Recognition of an SRPBCC family protein by a helical minibinder

The target was an SRPBCC family protein: MTSQNPAAHPDVQFCLEGVGVAEPSWKTLIVTATADSPADPQDVWALWSDLGSWPSWSPLHEGAEWTGPPGFAAGATFDQTLRLGFPAGTTTDHVTVGIAESARRVSWSGDVNGVRSCHLWTFNARVGGGTRIGNTEVFDGTVIGLTKPMIAPRWRRQFQQAVDTLASRAAQARR

The starting binder had 66 residues: SLFDFLVEPIMKLPESQLIALYRQSRQWADDRAGDDEDDLDDEQAAAREYMGHLIDALEEMLRRLQ

Predicted complex (target, then binder):
């Protein structure tokens, strides 16, 4: 058995619980990407936790800004502007942070127009140095199910591009 | 059929979501109307085929609401 079953991944399991889904259905979309950086978790976190940096490494982001006191903590809020393409176009989401563990993991959830979502970022120290960066989002809802064949390949590529660029940028910054 | 599979969940959408999805689906197709079919890779061809079925199902449901 390969270990490439997305539903078996712990980060995916976390977010399936976050959207209230015991088992993925036709209307569930799972997007997960990982990349390894030689930068340690604190160096990756310094770049990632700066909302202003997001458009420089995330192809989906036009911008992100705090709407309250800055800094990742449970209950912190920010707006993010996303180029989602079909079927949503460009949207601005108001985010309330759920879990925030500095340089380790951050998660938030949403429920917008009948689509529930959970987004989880992880920064796991690697044996021997560096960081395994995880970027996972689970979506569940009828519009997701109807549009999944159109959007899943693109969003998976964009999530992968984001972690790859973040990993590389963090490595360059650490000197 | 794919059309029949799509119609059932579309029937359950609130009208405003149905209309919004149709507009976005139409726009997607219109933006690509000039593309040469022989130049599409497998992913692009599958997307075009799927969107055709989705648009057909959405149009049928919008017709029923009129």
């Amino acid at each position: 058995m390969t270990s490439q079953n997305p539903a078996a991944h712990p980060d995916v399991q976390f977010c399936l619980e976050g959207v209230g889904v015991a088992e993925p259905s036709w209307k569930t979309l799972i997007v997960t990407a990982t990349a390894d950086s030689p930068a340690d978790p604190q160096d990756v976190w310094a770049l990632w936790s700066d909302l202003g940096s997001w458009p420089s490494w995330s192809p989906l982001h036009e911008g992100a800004e705090w709407t309250g006191p800055p800094g990742f903590a449970a209950g912190a809020t920010f707006d993010q502007t996303l180029r989602l393409g079909f079927p949503a176009g460009t949207t601005t989401d108001h985010v309330t942070v759920g879990i925030a563990e500095s340089a380790r993991r951050v998660s938030w959830s949403g429920d917008v127009n009948g689509v529930r979502s959970c987004h989880l970022w992880t920064f796991n120290a690697r044996v021997g140095g560096g960081t395994r960066i995880g970027n996972t989002e689970v979506f569940d809802g009828t519009v997701i199910g109807l549009t999944k064949p159109m959007i899943a390949p693109r969003w998976r590529r964009q999530f992968q591009q984001a972690v790859d660029t973040l990993a590389s940028r963090a490595a360059q910054a650490r000197r | 059929s794919l059309f029949d599979f799509l119609v059932e969940p579309i029937m359950k959408l609130p009208e405003s979501q149905l209309i919004a999805l149709y507009r976005q689906s139409r726009q997607w197709a219109d933006d690509r109307a000039g593309d040469d079919e022989d130049d599409l890779d497998d992913e692009q061809a599958a997307a075009r085929e799927y969107m055709g079925h989705l648009i057909d199902a959405l149009e049928e449901m919008l017709r029923r609401l009129q």

The site was largely nonpolar. The target presented T142, L146, P149, M150, P153 and R157 on helices, and W26, F86 and P87 on loops. The binder's first helix lay against target W26 and L146, its second against F86 and P87, and its third along the stretch from L146 to R157. None of these binders was made or assayed; all structures and binding outcomes are predictions. Each design was built from and compared with the current lead, initially the starting binder.

1. The first design changed A to F at position 47 and Y to F at position 50, both in the third helix. A47 had touched target M150, while Y50 had rested against target L146, P149 and M150 and hydrogen-bonded to the L146 backbone. By the model, the design was far less likely to bind. It could not be placed reliably on the target. Crowding at 47 or loss of the tyrosine hydroxyl could have been responsible.

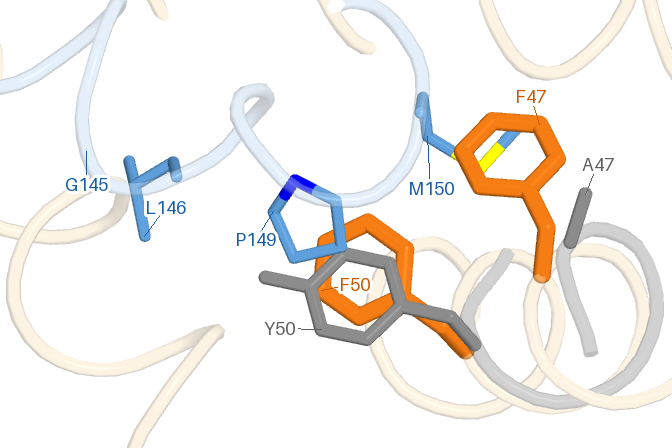
A to F at 47 and Y to F at 50, overlaid on the earlier pose near target L146, P149 and M150, with old side chains gray, new ones orange and target residues blue. Each close-up shows one of several predicted models, with close polar atoms joined by dashes; the description keeps to bonds found in a majority of the models.

2. In the second helix, the edit was Q to A at position 24, where glutamine had lain against target F86 and P87. The model found binding far more likely, and this design became the current lead. Alanine kept the same partners. A methyl group probably suited their nonpolar rings better than a flexible amide, which is costly to withdraw from water.

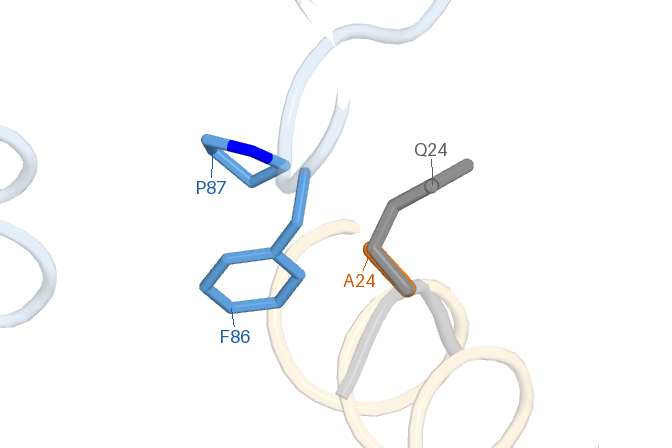
Q to A at 24, beside target F86 and P87.

3. This design combined A to I at position 24 with Y to Q at position 50. A24 had met target F86 and P87, and Y50 had met target P149, M150 and the backbone of L146. Predicted binding became far less likely. No dependable arrangement of the complex emerged, leaving added bulk at 24 and the missing ring at 50 as possible causes.

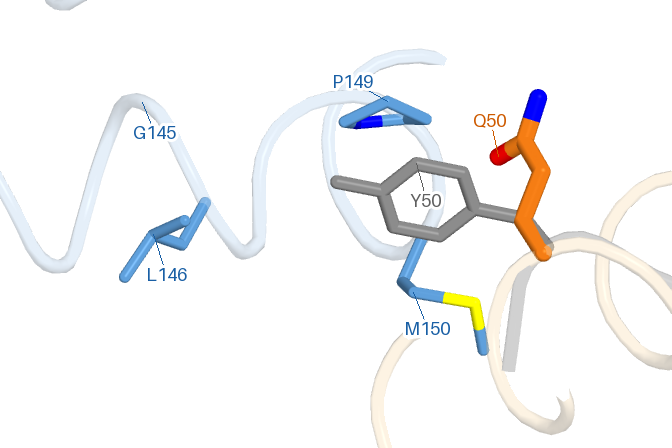
Y to Q at 50, overlaid on the earlier pose near target L146, P149 and M150.

4. The edit M to R at position 51 replaced a third-helix residue that had spanned target F86 and M150. The design was much less likely to bind, by the model. Arginine reached only M150, and binder A47 lost that residue, although binder L54 gained target L146 and M150. A charge was probably ill suited to this greasy patch.

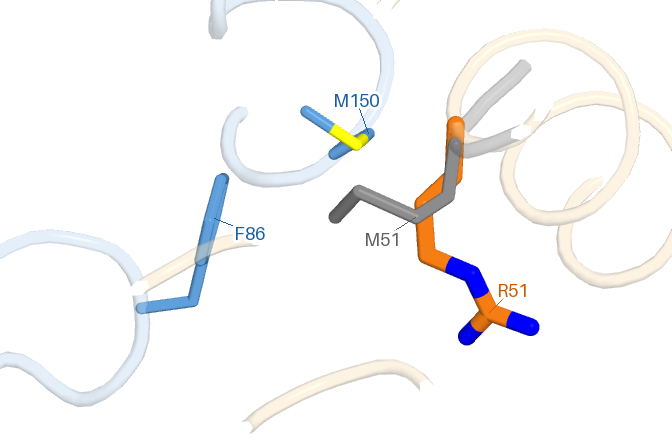
M to R at 51, with target F86 and M150.

5. The same methionine, between target F86 and M150, underwent the edit M to Q at position 51. Again the model made binding far less likely. Glutamine kept M150 but lost F86. Since it is neutral and close to methionine in length, the result suggested that polarity was enough to spoil this position.

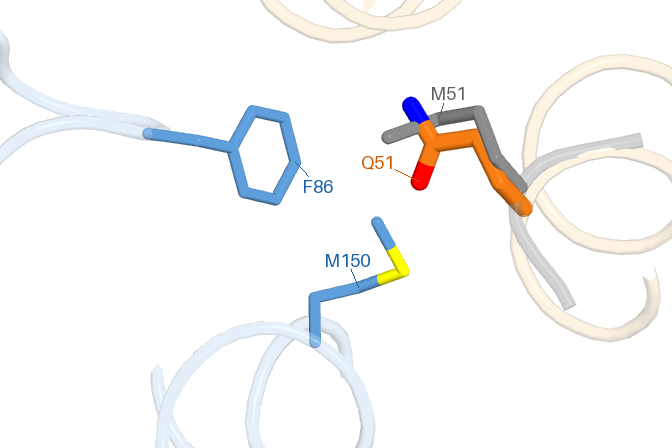
M to Q at 51, with target F86 and M150.

6. Next came A to Q at position 47, where alanine had touched target M150. This design was more likely to bind, by the model, and became the current lead. Glutamine preserved the contact and added a hydrogen bond to the M150 backbone. The amide presumably helped because it had found a polar partner.

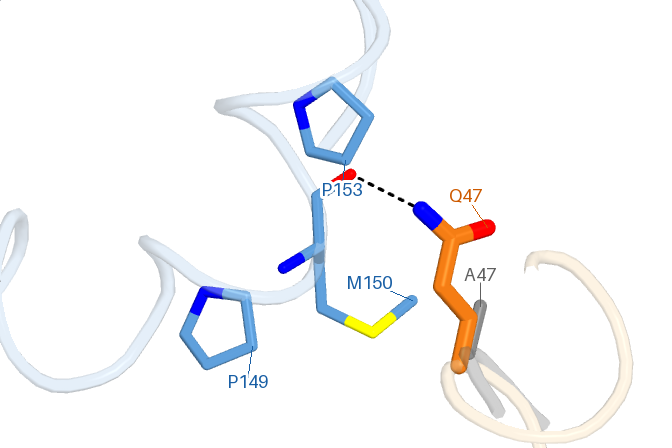
A to Q at 47, near target P149, M150 and P153.

7. Another design changed M to W at position 51, the contact with target F86 and M150. Its modelled chance of binding fell sharply. Tryptophan retained both partners, and binder Q47 gained a hydrogen bond to the backbone of target P149, so the contacts did not explain the fall. The rigid indole may have fitted poorly where a slender methionine could adapt.

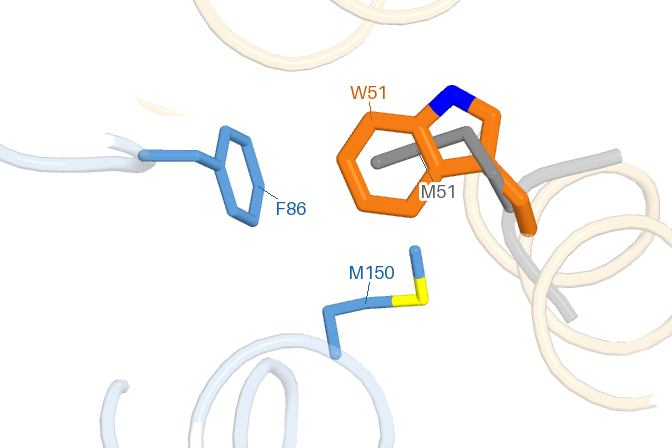
M to W at 51, with target F86 and M150.

8. The edit W to Y at position 28 altered a second-helix residue that also lay against target F86 and M150. The model left binding about as likely as before, and the current lead stood. Tyrosine held the same partners, while binder Q47 bonded to the target P149 backbone. Either aromatic ring apparently covered this surface adequately.

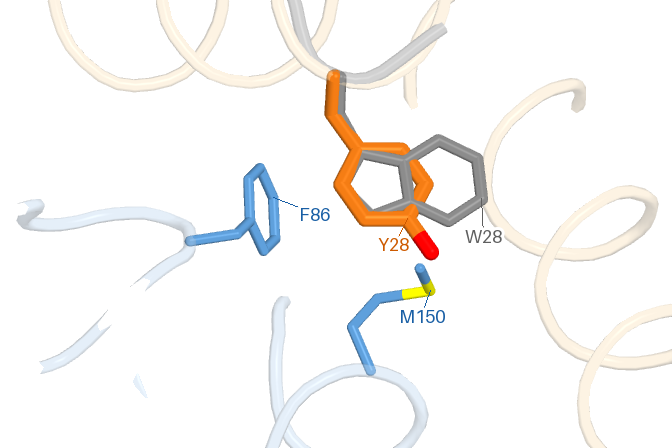
W to Y at 28, with target F86 and M150.

9. P to W at position 9, in the first helix, was paired with L to E at position 13, in the following loop. P9 had touched target W26 and L146, and L13 target T142 and L146. The pair was less likely to bind, by the model. W9 lay against target T142, V143 and L146, whereas E13 only grazed target N113 and G114. Neighbouring contacts shifted, and binder Q17 lost its hydrogen bond to the N113 backbone. Either the bulk or the charge might have displaced the binder.

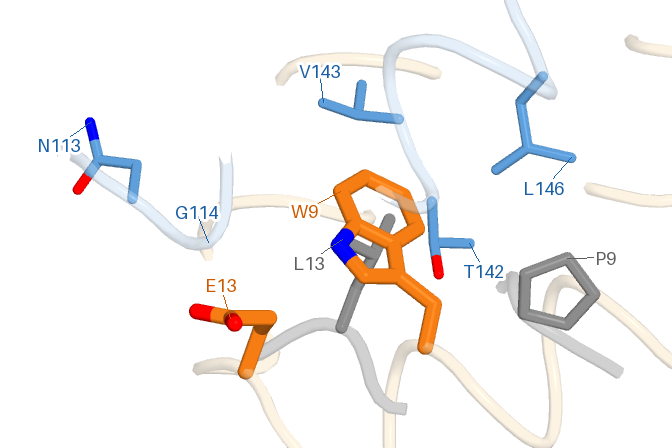
P to W at 9 and L to E at 13, with the old binder overlaid on the new pose near target N113, G114, T142, V143 and L146.

10. This design carried F to V at position 5 and E to L at position 43. F5, in the first helix, had touched target W26; E43, in the third, had touched target P153 and formed a salt bridge with target R157. The predicted likelihood of binding hardly moved, and neither edit was kept. Valine made no lasting contact, and leucine retained only P153. The lost interactions seemed dispensable.

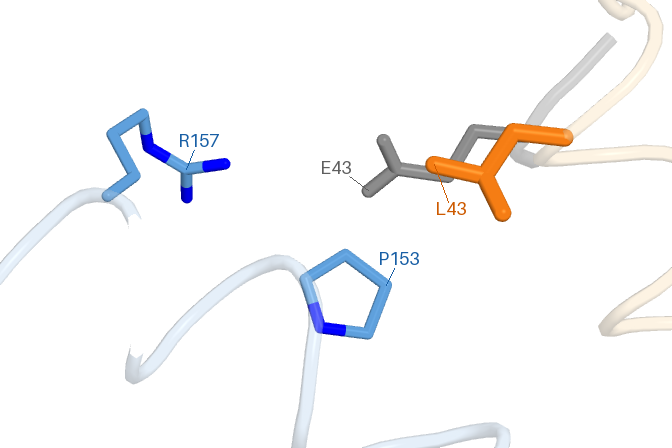
E to L at 43, near target P153 and R157.

11. The edit S to V at position 25 replaced a second-helix serine adjoining target F86. Binding was far less likely in the model. Valine still touched F86, but binder Y50 lost target M150, and the hydrogen bond from binder Q47 moved from the backbone of M150 to that of target P149. A branched side chain may have acted as a wedge in a tight space.

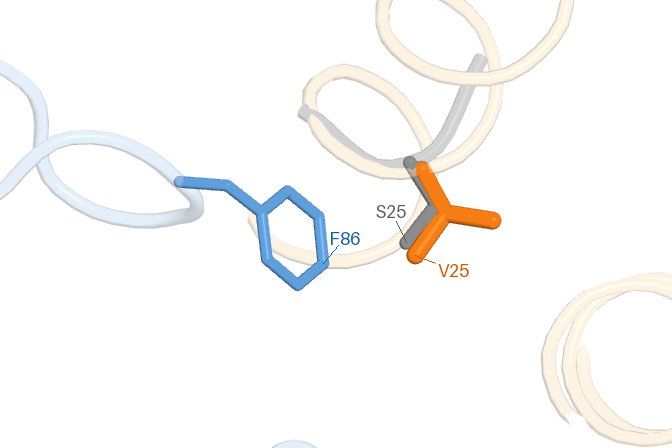
S to V at 25, beside target F86.

12. D to I at position 35, in a loop, accompanied M to A at position 61, in the third helix. Neither old residue had made persistent contact with the target. The model judged this design more likely to bind, and it became the current lead. The new residues also stayed off the interface, while binder L21 gained target P87 and binder P9 lost target L146. The contacts offered no clear explanation, and neither edit could be credited alone.

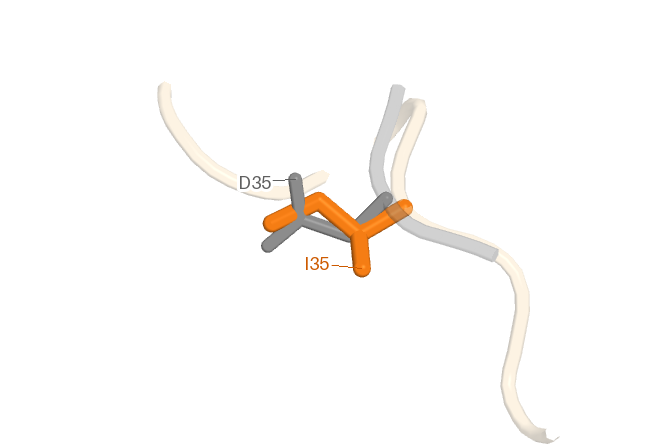
D to I at 35, with no target residue near enough to draw.

13. In the first helix, F to Q at position 5 joined I to V at position 10. The old residues had touched target W26 and L146, respectively. The design was about equally likely to bind, by the model, and was not kept. Glutamine let go of W26, but valine held L146, now joined there by binder P9 and L13. These neighbours may have compensated for the shorter side chain.

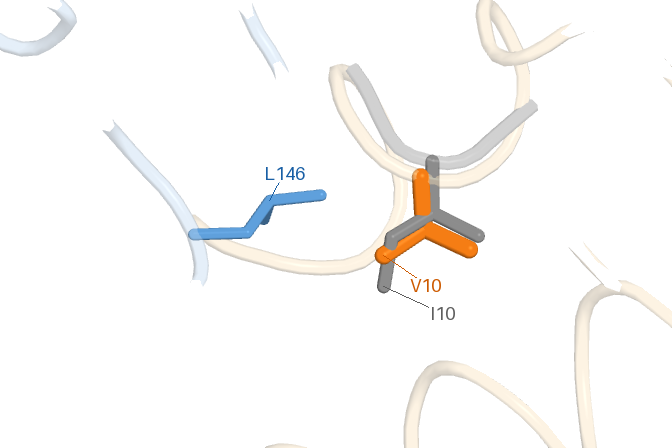
I to V at 10, beside target L146.

14. A to R at position 24 was combined with S to I at position 25. Both old residues had touched target F86, and A24 also target P87. The model rated binding far less likely. Isoleucine stayed against F86, while arginine left it, keeping P87 and hydrogen-bonding to its backbone. Binder L21 lost target P87 and L146. The larger pair plausibly prevented a close approach to the target loop.

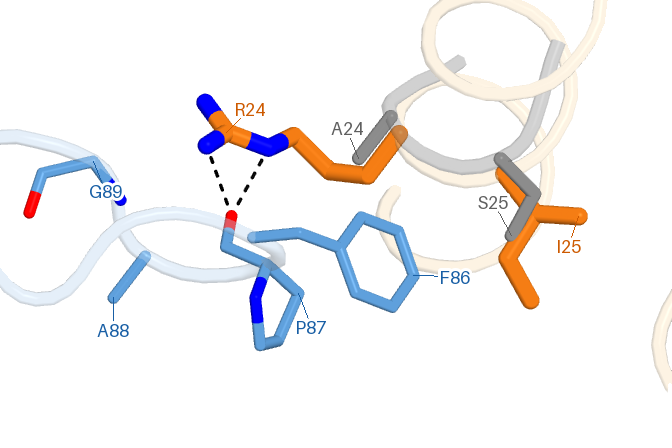
A to R at 24 and S to I at 25, near target F86, P87, A88 and G89.

15. The single edit E to I at position 43 replaced the glutamate that touched target P153 and paired with target R157. Binding was predicted to be about as likely, so the current lead remained. Isoleucine kept P153 without the salt bridge. That bridge probably contributed little, as is common where water competes for the charges.

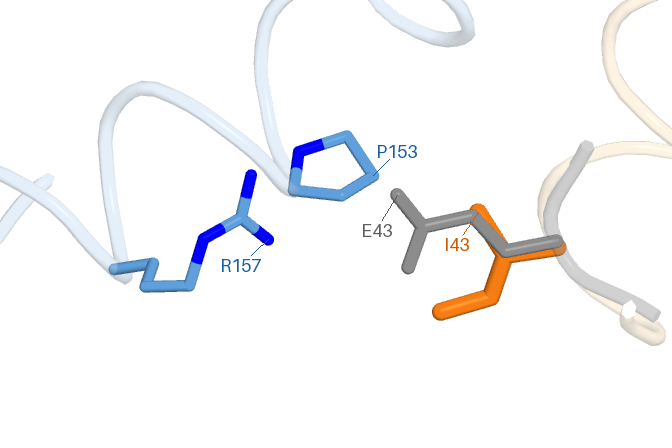
E to I at 43, near target P153 and R157.

16. E to I at position 43 then appeared with Y to E at position 50. E43 had engaged target P153 and R157, and Y50 target P149, M150 and the L146 backbone. This design was less likely to bind, by the model. I43 kept P153, while E50 kept only P149 and lost the hydrogen bond. Because the edit at 43 had been neutral alone, the cost probably came from exchanging tyrosine for a charge against a nonpolar surface.

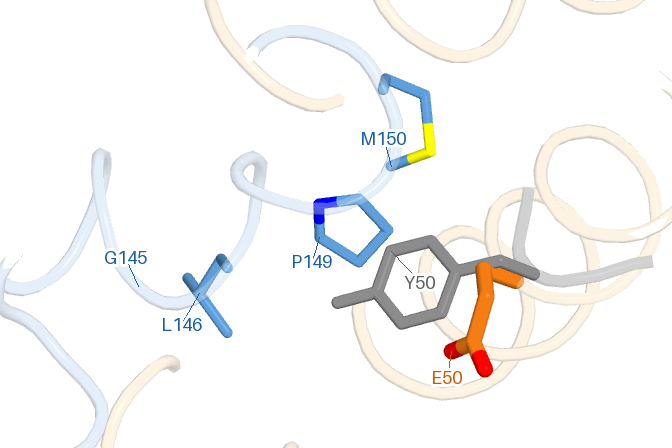
Y to E at 50, near target L146, P149 and M150.

17. F to L at position 5 was paired with Q to F at position 47. F5 had touched target W26, and Q47 had lain against target M150 and bonded to its backbone. The predicted chance of binding dropped steeply. Leucine had no stable contact, and phenylalanine touched M150 without the hydrogen bond. Earlier tolerance at position 5 cast suspicion on the ring at 47, although that edit was never tried alone.

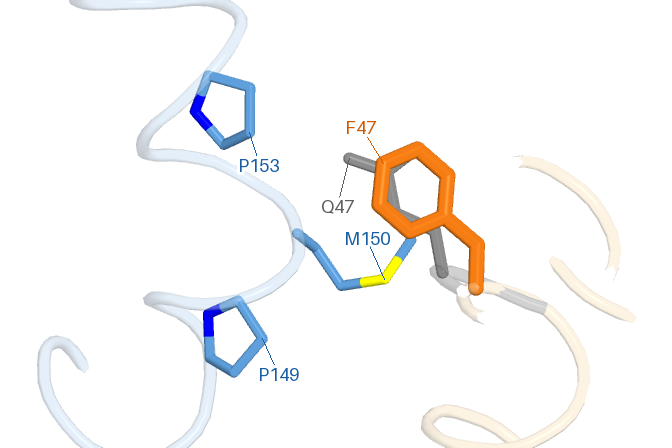
Q to F at 47, near target P149, M150 and P153.

Design 12 was the best overall, far more likely to bind than the start, by the model, and with a confidently predicted interface. It carried Q to A at position 24, D to I at position 35, A to Q at position 47 and M to A at position 61.

Its sequence was: SLFDFLVEPIMKLPESQLIALYRASRQWADDRAGIDEDDLDDEQAAQREYMGHLIDALEEALRRLQ

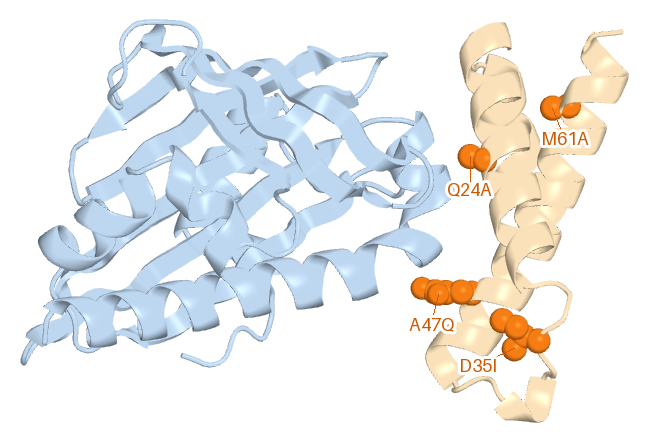
The final complex, with the target pale blue, the binder pale orange and side chains that differ from the start as orange spheres.

The predictions favored a binder fitted closely around target F86 and M150. Facing the F86 loop, they favored small residues, A at binder position 24 and S at 25. Between F86 and M150, they favored M at 51 and accepted W or Y at 28. Along the target helix, they favored Q at 47 and Y at 50, each combining surface contact with a hydrogen bond to the target backbone. Binder positions 5 and 43 were permissive, and I at 35 with A at 61 helped as a pair for unclear reasons. The choices to avoid were larger or branched side chains at 24 and 25, polar or bulky ones at 51, an acid at 50 and, less certainly, phenylalanine at 47.